Target, a deoxynucleoside kinase domain-containing protein from Paenibacillaceae: MLIFLEGLPGVGKSTNTGLLYRQFERNGFATSWVHEFDRPHPVLFFHEACLKKDEYRSWKHRHGGELTVLDEMVRFRDVTVGIDLLELEWNYSDRVSETAFAELREKDVWNFSLEEYMDVALEKWRSFAEKLAEKPEQVVLLDSCIFQYQIFSFQLENAPAEELNRFVQALWDIVSPLQPRLVYLYRNSVADAIDHLRAARGARFFRHIWERDRSRPYYKARADSVETYFEFLNDYNRTAQELFEKAPCPKLGIEVTAGDWKEYERRLLAFFDLTPISDLQEEFEGGEFFNDALGISLQIKQVEGAWLLTDPEGNERQLHPRSSKEFYIRDLPVLLDTSVKNQIVISGASLNNRWTETGLVFAKNRDWKPRGQ

Starting minibinder, 64 residues: FRELIEMLYDEKGRELMKRLMRHYLKLEREAERNGASPELIEKLRLTRKFLYQIYYQYEYSPFH

Folding the sequences together gives this model.
């Protein structure tokens, strides 16, 4: 079963994906969660260079043997090769010349025409679908893959709605043998969605997104102001509703403005025929946790049944149970592992696991004294 | 966290973060070559990973 979760930014997709992940596992299903921030991502392109296989071999030949160590990070598909440009820059910058890296940046899928994008995306989706078909009993949760990424890509290019509709239908056709299901979380008022997003991300987030995208075809005929991003979100909401109505699979839409999350959870579990099973978090003792290497501390406390993480600057984030020994933070690719007493390990859900390190370790110390007073 | 991420909304802040990450990678490689203690090597690596995780949050902002 392949489950897509969709909705506007900040609508609560990651929180509800986490709920479904836990409940599927507790109901005895082998379950996998592909977070939208996963690297490598099985179907999305985030700073991924995409080359034909002969282009990749030519690039390796021109830039010598130091690049052989990178074969483990490179993703081979039927016709193309995928290279994570961010990973290359941040973890291999001492092994790749600036000339070699610059050539790969020219092949970033984000810079492709829509026609070029569609070709490499269909290959990537077919490769993913083939892999999933090998384990038909597995439940796989995907967030933001079939609507959000696609709508943003086509809408920024000011593409005809019919072109987007055909492409999304092609994606549904590829995954049709995998028992696809769709959950769509929405607010009828885009203004309420914007207010929620402003509270979650801050006002500078809107300016950042608009400044990043304002040169794209969508914005050329519009006012030179941040408020045109709100028009973009309104158009997104309309387009997502149309795609939801056309989706050829079992689907559930939830209007979430009222904030009745107990009722929404009941509807989600009922849609999947899941028995609600209580989240049994193992006993965890909050307190102050230290990373000596970074010279920082984190505070973890329970307030009215909610776990709160406070950083050194006083910013609070709620911790949500993922398992008996794990928490996650909504809207971040971050896990907290509590399996070792008086310790937490903070890691990225996908980046750290791919490249291996144990994450950032924070140790509890009741007798801790400030350094270098 | 949020304030470090908000620094990345500025081009100068992004460039500073990239330079810090490259600096810590260089220190880590030098420490490995010079046979430094495993504790020092781990400390340098953890610092680089922390910077990477902060920058990663910036890169995903348009697709939430």
């Amino acid at each position: 079963m392949l489950i897509f979760l969709e909705g506007l930014p900040g609508v609560g997709k990651s929180t509800n994906t986490g709920l479904l992940y836990r409940q599927f596992e507790r109901n005895g299903f082998a379950t996998s969660w592909v977070h939208e921030f996963d690297r490598p991502h099985p179907v999305l392109f985030f700073h991924e260079a995409c080359l034909k296989k002969d282009e990749y071999r030519s690039w390796k030949h021109r830039h010598g043997g130091e690049l052989t160590v990178l074969d483990e990070m490179v993703r081979f598909r039927d016709v193309t090769v995928g290279i994570d440009l961010l990973e290359l820059e941040w973890n291999y910058s001492d092994r790749v010349s600036e000339t070699a890296f610059a050539e790969l940046r020219e092949k970033d899928v984000w810079n492709f025409s829509l026609e070029e994008y569609m070709d490499v995306a269909l290959e990537k989706w077919r490769s993913f679908a083939e892999k999933l078909a090998e384990k038909p009993e597995q439940v796989v949760l995907l967030d933001s893959c079939i609507f959000q990424y696609q709508i943003f890509s086509f809408q920024l290019e000011n593409a005809p709605a019919e072109e987007l509709n055909r492409f999304v239908q092609a994606l549904w056709d590829i995954v049709s043998p995998l028992q696809p299901r769709l959950v769509y979380l929405y607010r009828n008022s885009v203004a309420d969605a914007i207010d929620h997003l402003r509270a979650a991300r801050g006002a500078r987030f809107f300016r950042h997104i608009w400044e990043r995208d304002r040169s794209r075809p969508y914005y050329k005929a519009r006012a030179d102001s941040v408020e045109t991003y709100f028009e973009f979100l309104n158009d997104y909401n309309r387009t997502a509703q149309e795609l939801f109505e056309k989706a050829p699979c079992p689907k559930l839409g939830i209007e979430v403005t009222a904030g009745d999350w107990k009722e929404y959870e009941r509807r989600l579990l009922a849609f999947f025929d899941l028995t609600p099973i209580s989240d049994l978090q193992e006993e965890f003792e909050g307190g102050e946790f230290f990373n000596d290497a970074l010279g920082i501390s984190l505070q973890i406390k329970q307030v009215e049944g909610a776990w709160l993480l406070t950083d050194p600057e006083g910013n609070e984030r709620q911790l949500h149970p993922r398992s008996s020994k794990e928490f996650y933070i909504r809207d971040l690719p971050v896990l907290l592992d509590t399996s070792v007493k008086n310790q937490i390990v903070i890691s990225g859900a996908s980046l750290n696991n791919r490249w291996t390190e144990t994450g950032l370790v924070f140790a509890k110390n009741r007798d801790w004294k400030p350094r270098g007073q | 966290f949020r304030e470090l991420i908000e620094m990345l909304y500025d081009e100068k802040g992004r460039e500073l973060m990239k330079r810090l990450m490259r600096h810590y990678l260089k220190l880590e490689r030098e420490a490995e070559r010079n046979g430094a203690s495993p504790e020092l090597i781990e400390k340098l690596r953890l610092t680089r990973k922390f910077l990477y995780q902060i920058y990663y949050q910036y890169e995903y902002s348009p697709f939430h």

The target site combined aromatic residues (F37, F46, W90, F205, W355), charged ones (E36, E89, D94, R201, R204) and a stretch containing L294 and I296. All structures and binding effects below were computed, not measured. The starting binder, the first lead, had no reliable pose on the target.

Status of R29K+Y60W: predicted affinity fell below the starting binder's. The mutant kept a positive charge in helix 2 and enlarged an aromatic ring in helix 3. Neither sequence docked convincingly, so contacts could not explain the decline.

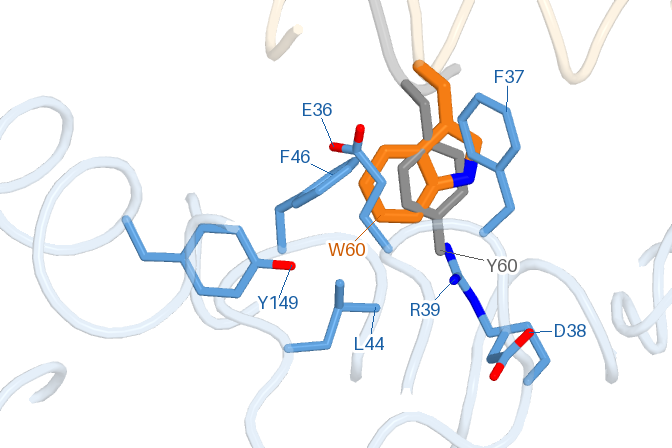
Binder Y60W near target E36, F37 and F46, with the old side chain gray, the new one orange and target residues blue. Each close-up shows one of several predicted models, with close polar atoms joined by dashes; a bond that most other predictions lack is treated as absent in the text.

For R2I+R29L+H64D, the model expected binding to fall. Hydrophobic residues replaced arginines in helices 1 and 2, and the terminal histidine became an acid. The binder grew more negative and still had no dependable pose.

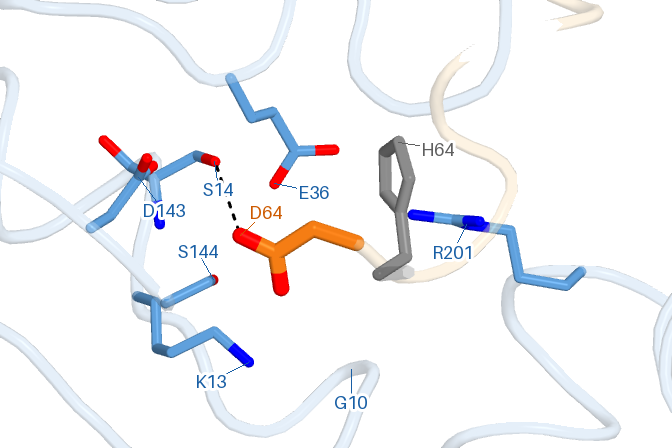
Binder H64D near target K13, E36 and R201.

As far as binding went, M7L+L25D was predicted to be detrimental. The helix 1 substitution was conservative, while the other put a charge in place of a helix 2 leucine. Again there was no trustworthy interface to interpret.

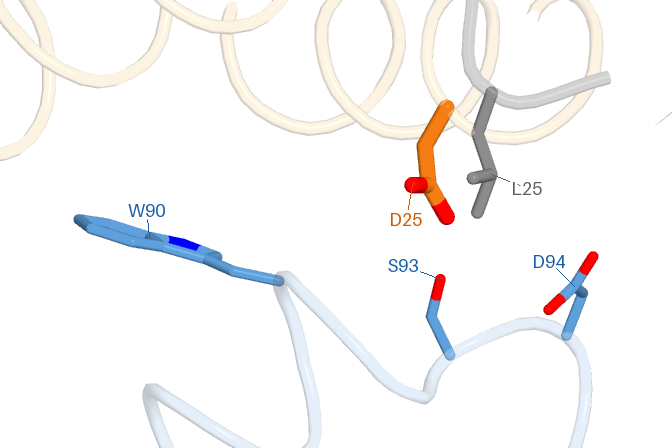
Binder L25D near target W90, S93 and D94.

After E3R+Y9T+E59L, the binder was predicted to bind more loosely. Helix 1 had a charge reversed and lost a ring, and helix 3 traded an acid for leucine. Its placement remained uncertain.

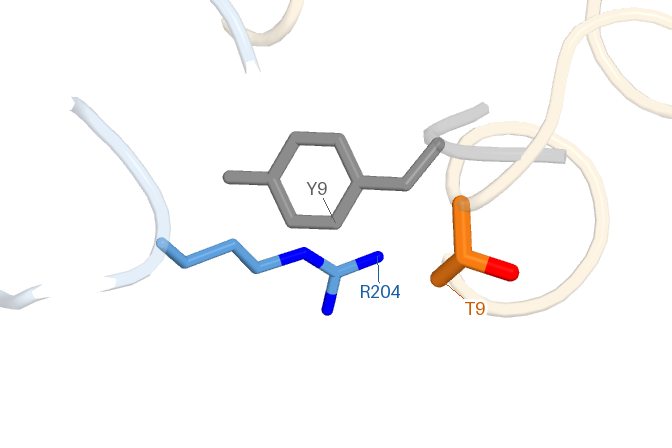
Binder Y9T near target R204, with the old binder laid onto the new pose.

With L25A+K49L+Y52A, modelled binding suffered. Two bulky side chains in helices 2 and 3 shrank to alanine and a helix 3 lysine became hydrophobic, without a credible pose emerging.

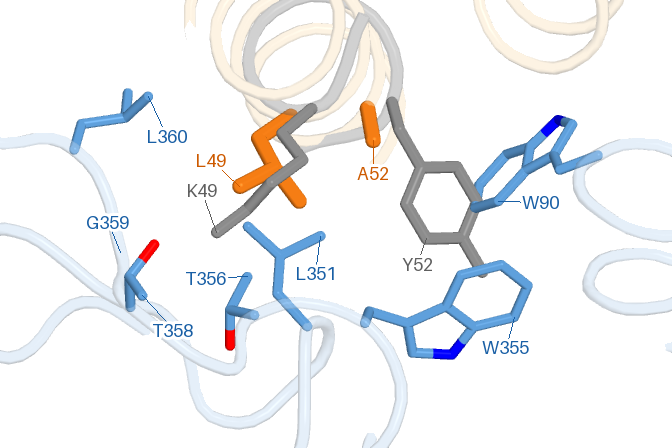
Binder Y52A and K49L near target W90, W355 and L360.

The model suggested that Y9Q+K43N hindered recognition of the target. Amides replaced a helix 1 ring and a helix 3 charge, and no reliable contacts showed why. The starting binder remained the current lead.

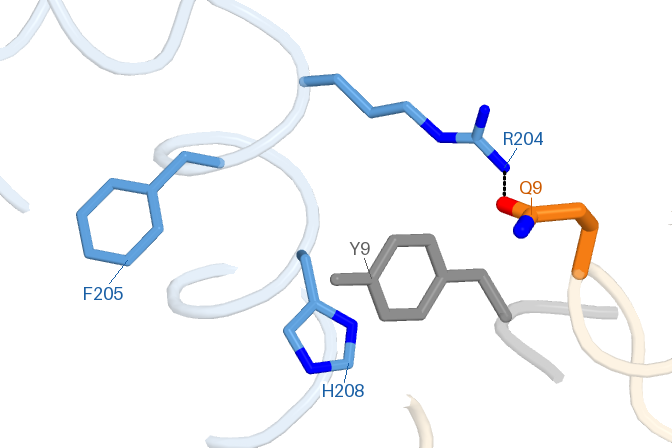
Binder Y9Q near target R204, F205 and H208.

Status of Y52A+Y56Q+Y60L: predicted affinity improved over the current lead. Three tyrosines along one face of helix 3 became smaller, and a well-defined pose appeared. A52 rested on target W90, Q56 lay against target F37 and W90 and hydrogen bonded to the F37 backbone, and L60 nestled against target E36, F37 and F46. The tyrosines may have been too bulky for this aromatic surface, though no single substitution could be credited. All three were carried forward.

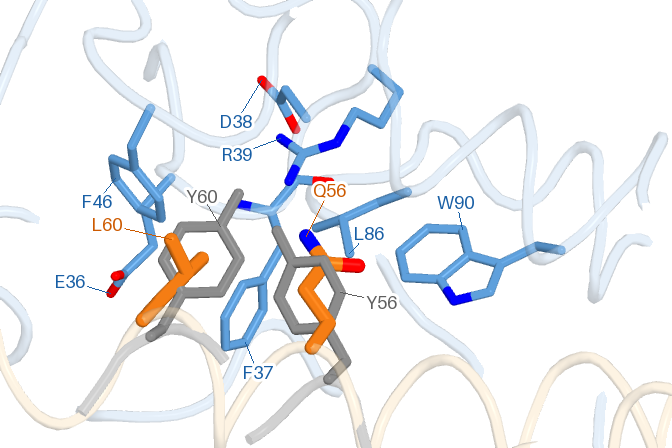
Binder Y56Q and Y60L near target F37, F46 and W90.

For R45K+L60Y, binding was expected to fall. In helix 3, R45 had only grazed target W355, whereas L60 had been seated against target E36, F37 and F46. The pose became unreliable, plausibly because the restored tyrosine crowded that spot, and the current lead stayed.

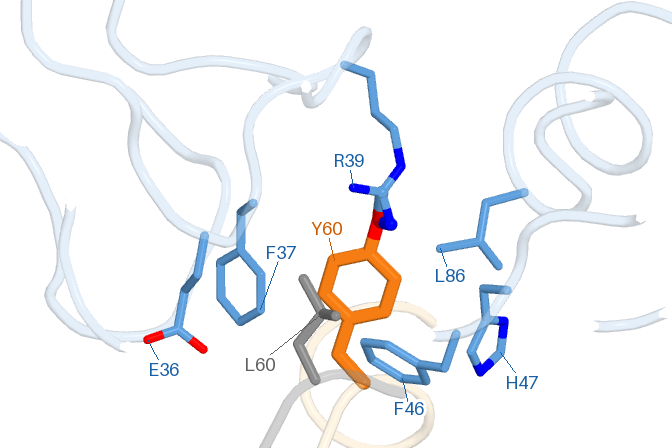
Binder L60Y near target E36, F37 and F46.

As far as binding went, L46Y+Q53D+H64R was predicted to be beneficial. In helix 3, L46 had touched target T356 and L360; the longer tyrosine kept L360, reached L294 and I296, and hydrogen bonded to R354. Position 53 gave up target W355 and only brushed N352. At the terminus, arginine traded histidine's hydrogen bonds to target E36, S144 and R201 for a salt bridge with E36, keeping the backbone bond to G10. Broader packing and charge pairing may both have helped, and this mutant became the current lead.

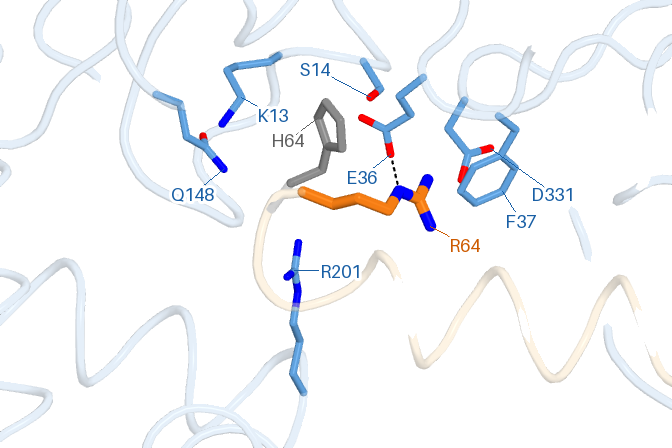
Binder H64R near target E36, F37 and R201.

After Y9R+K49L, the binder was expected to bind far more loosely. Y9 in helix 1 had lain against target R204 and H208, and K49 in helix 3 against target R354. No dependable pose survived. Replacing a ring with a positive charge beside R204 was a plausible cause, but it was not tested alone. Neither substitution was kept.

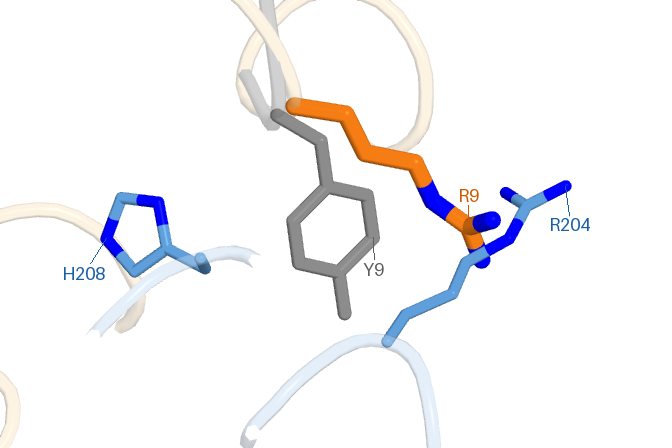
Binder Y9R near target R204 and H208, with the mutant laid onto the earlier design's pose.

With M21I+F50Y+Y58V, modelled binding improved. I21 in helix 2 sat on target W90 as methionine had. In helix 3, Y50 kept target E313 but lost R354, and position 58 still only skimmed target H208. Binder R14 gained a hydrogen bond to H208, while Y46 lost its bond to R354 and K18 left target E89. These shifts did not clearly explain the gain. The mutant became the current lead.

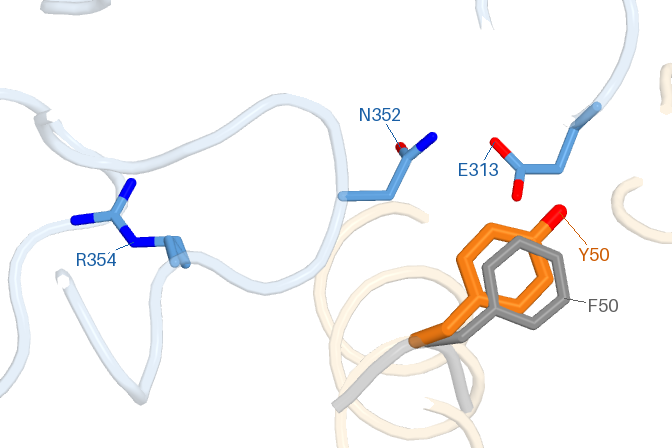
Binder F50Y near target E313, N352 and R354.

The model suggested that Y9K+K18R+R29E greatly hindered recognition of the target. Y9 had contacted target R204, F205 and H208. In helix 2, K18 had touched target W90, and R29 had formed a salt bridge with target D94 and a hydrogen bond to the N91 backbone. The pose was no longer credible, perhaps because ring packing vanished, lysine faced R204 and glutamate faced D94. The current lead was unchanged.

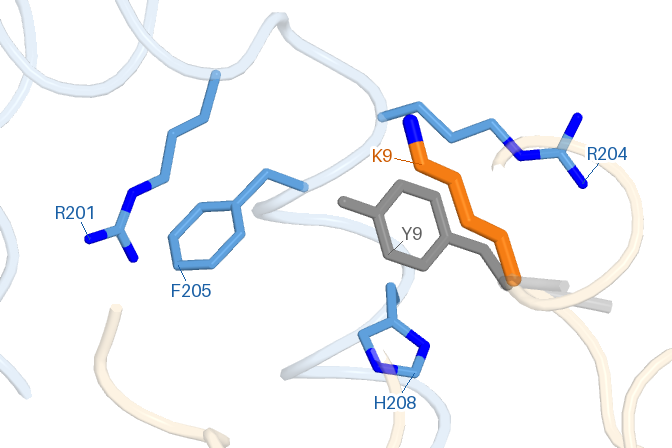
Binder Y9K near target R204, F205 and H208.

Status of K43R+Y55D: predicted affinity rose above the current lead's. Both positions lay in helix 3. R43 retained lysine's contact with target L294 and added a hydrogen bond to the A293 backbone. Y55 had leaned on target W90, whereas D55 hydrogen bonded to it, a suitable role for a carboxylate beside an indole NH. Binder K18 regained target E89 and E59 met target L86, though R14 lost its bond to H208. Both substitutions were kept.

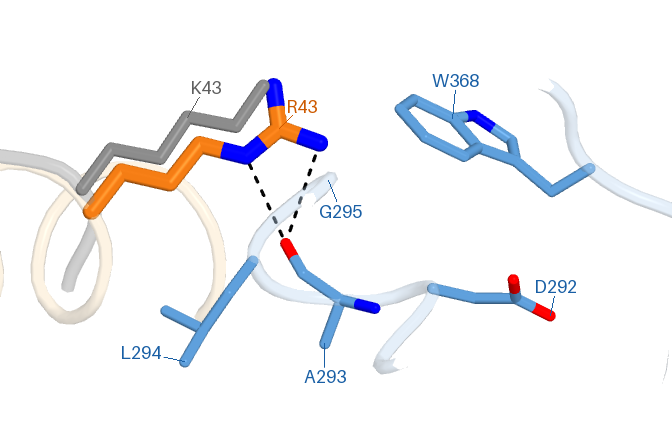
Binder K43R near target A293 and L294.

For K49L+Q56N, the model expected binding to rise. In helix 3, K49 had contacted target N353 and R354; leucine instead settled on W355, a natural hydrophobic partner. The shorter N56 stayed on target W90 but exchanged its F37 contacts for a hydrogen bond to R39. Binder R14 recovered its bond to target H208, P62 also reached H208, and F63 moved from target F152 to Y149. K49L had appeared in two poorer mutants, so its effect probably depended on context, or the accompanying substitutions decided those outcomes. Both substitutions were kept.

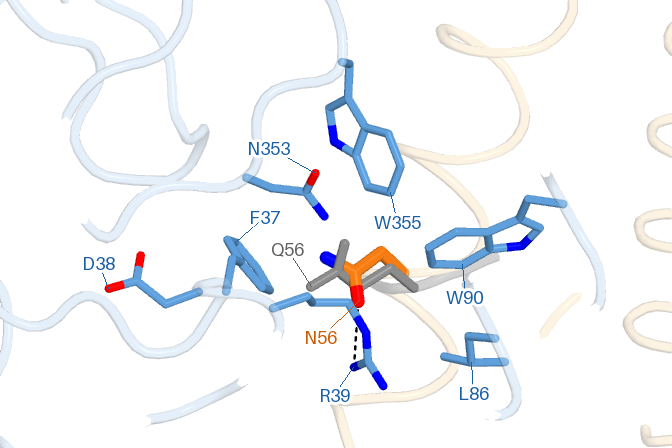
Binder Q56N near target F37, R39 and W90.

This mutant was the best overall, with a confident interface and predicted binding far better than the start: FRELIEMLYDEKGRELMKRLIRHYLKLEREAERNGASPELIERLRYTRLYLADIDNQVELSPFR

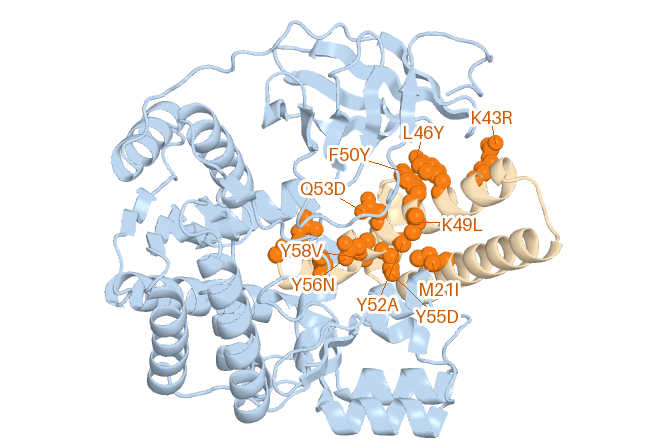
The final complex, with the target pale blue, the binder pale orange and side chains that differ from the start as orange spheres.

The predictions favored a compact helix 3 face against the target's aromatic residues: alanine at binder position 52 and small hydrogen-bonding residues at 55 and 56 around W90, with leucine at 60 against F37 and F46. Hydrophobic support came from binder I21 on W90, L49 on W355, Y46 on L294 and I296, and F63 on target F46, W110 and Y149. Binder Y9 supplied a ring against R204, F205 and H208, and arginines at 22, 29 and 64 paired with target E89, D94 and E36.

The predictions argued against large rings at binder position 60, replacing Y9 (especially with a positive residue), and an acid at 29. Since every mutant combined substitutions, these preferences remained inferences.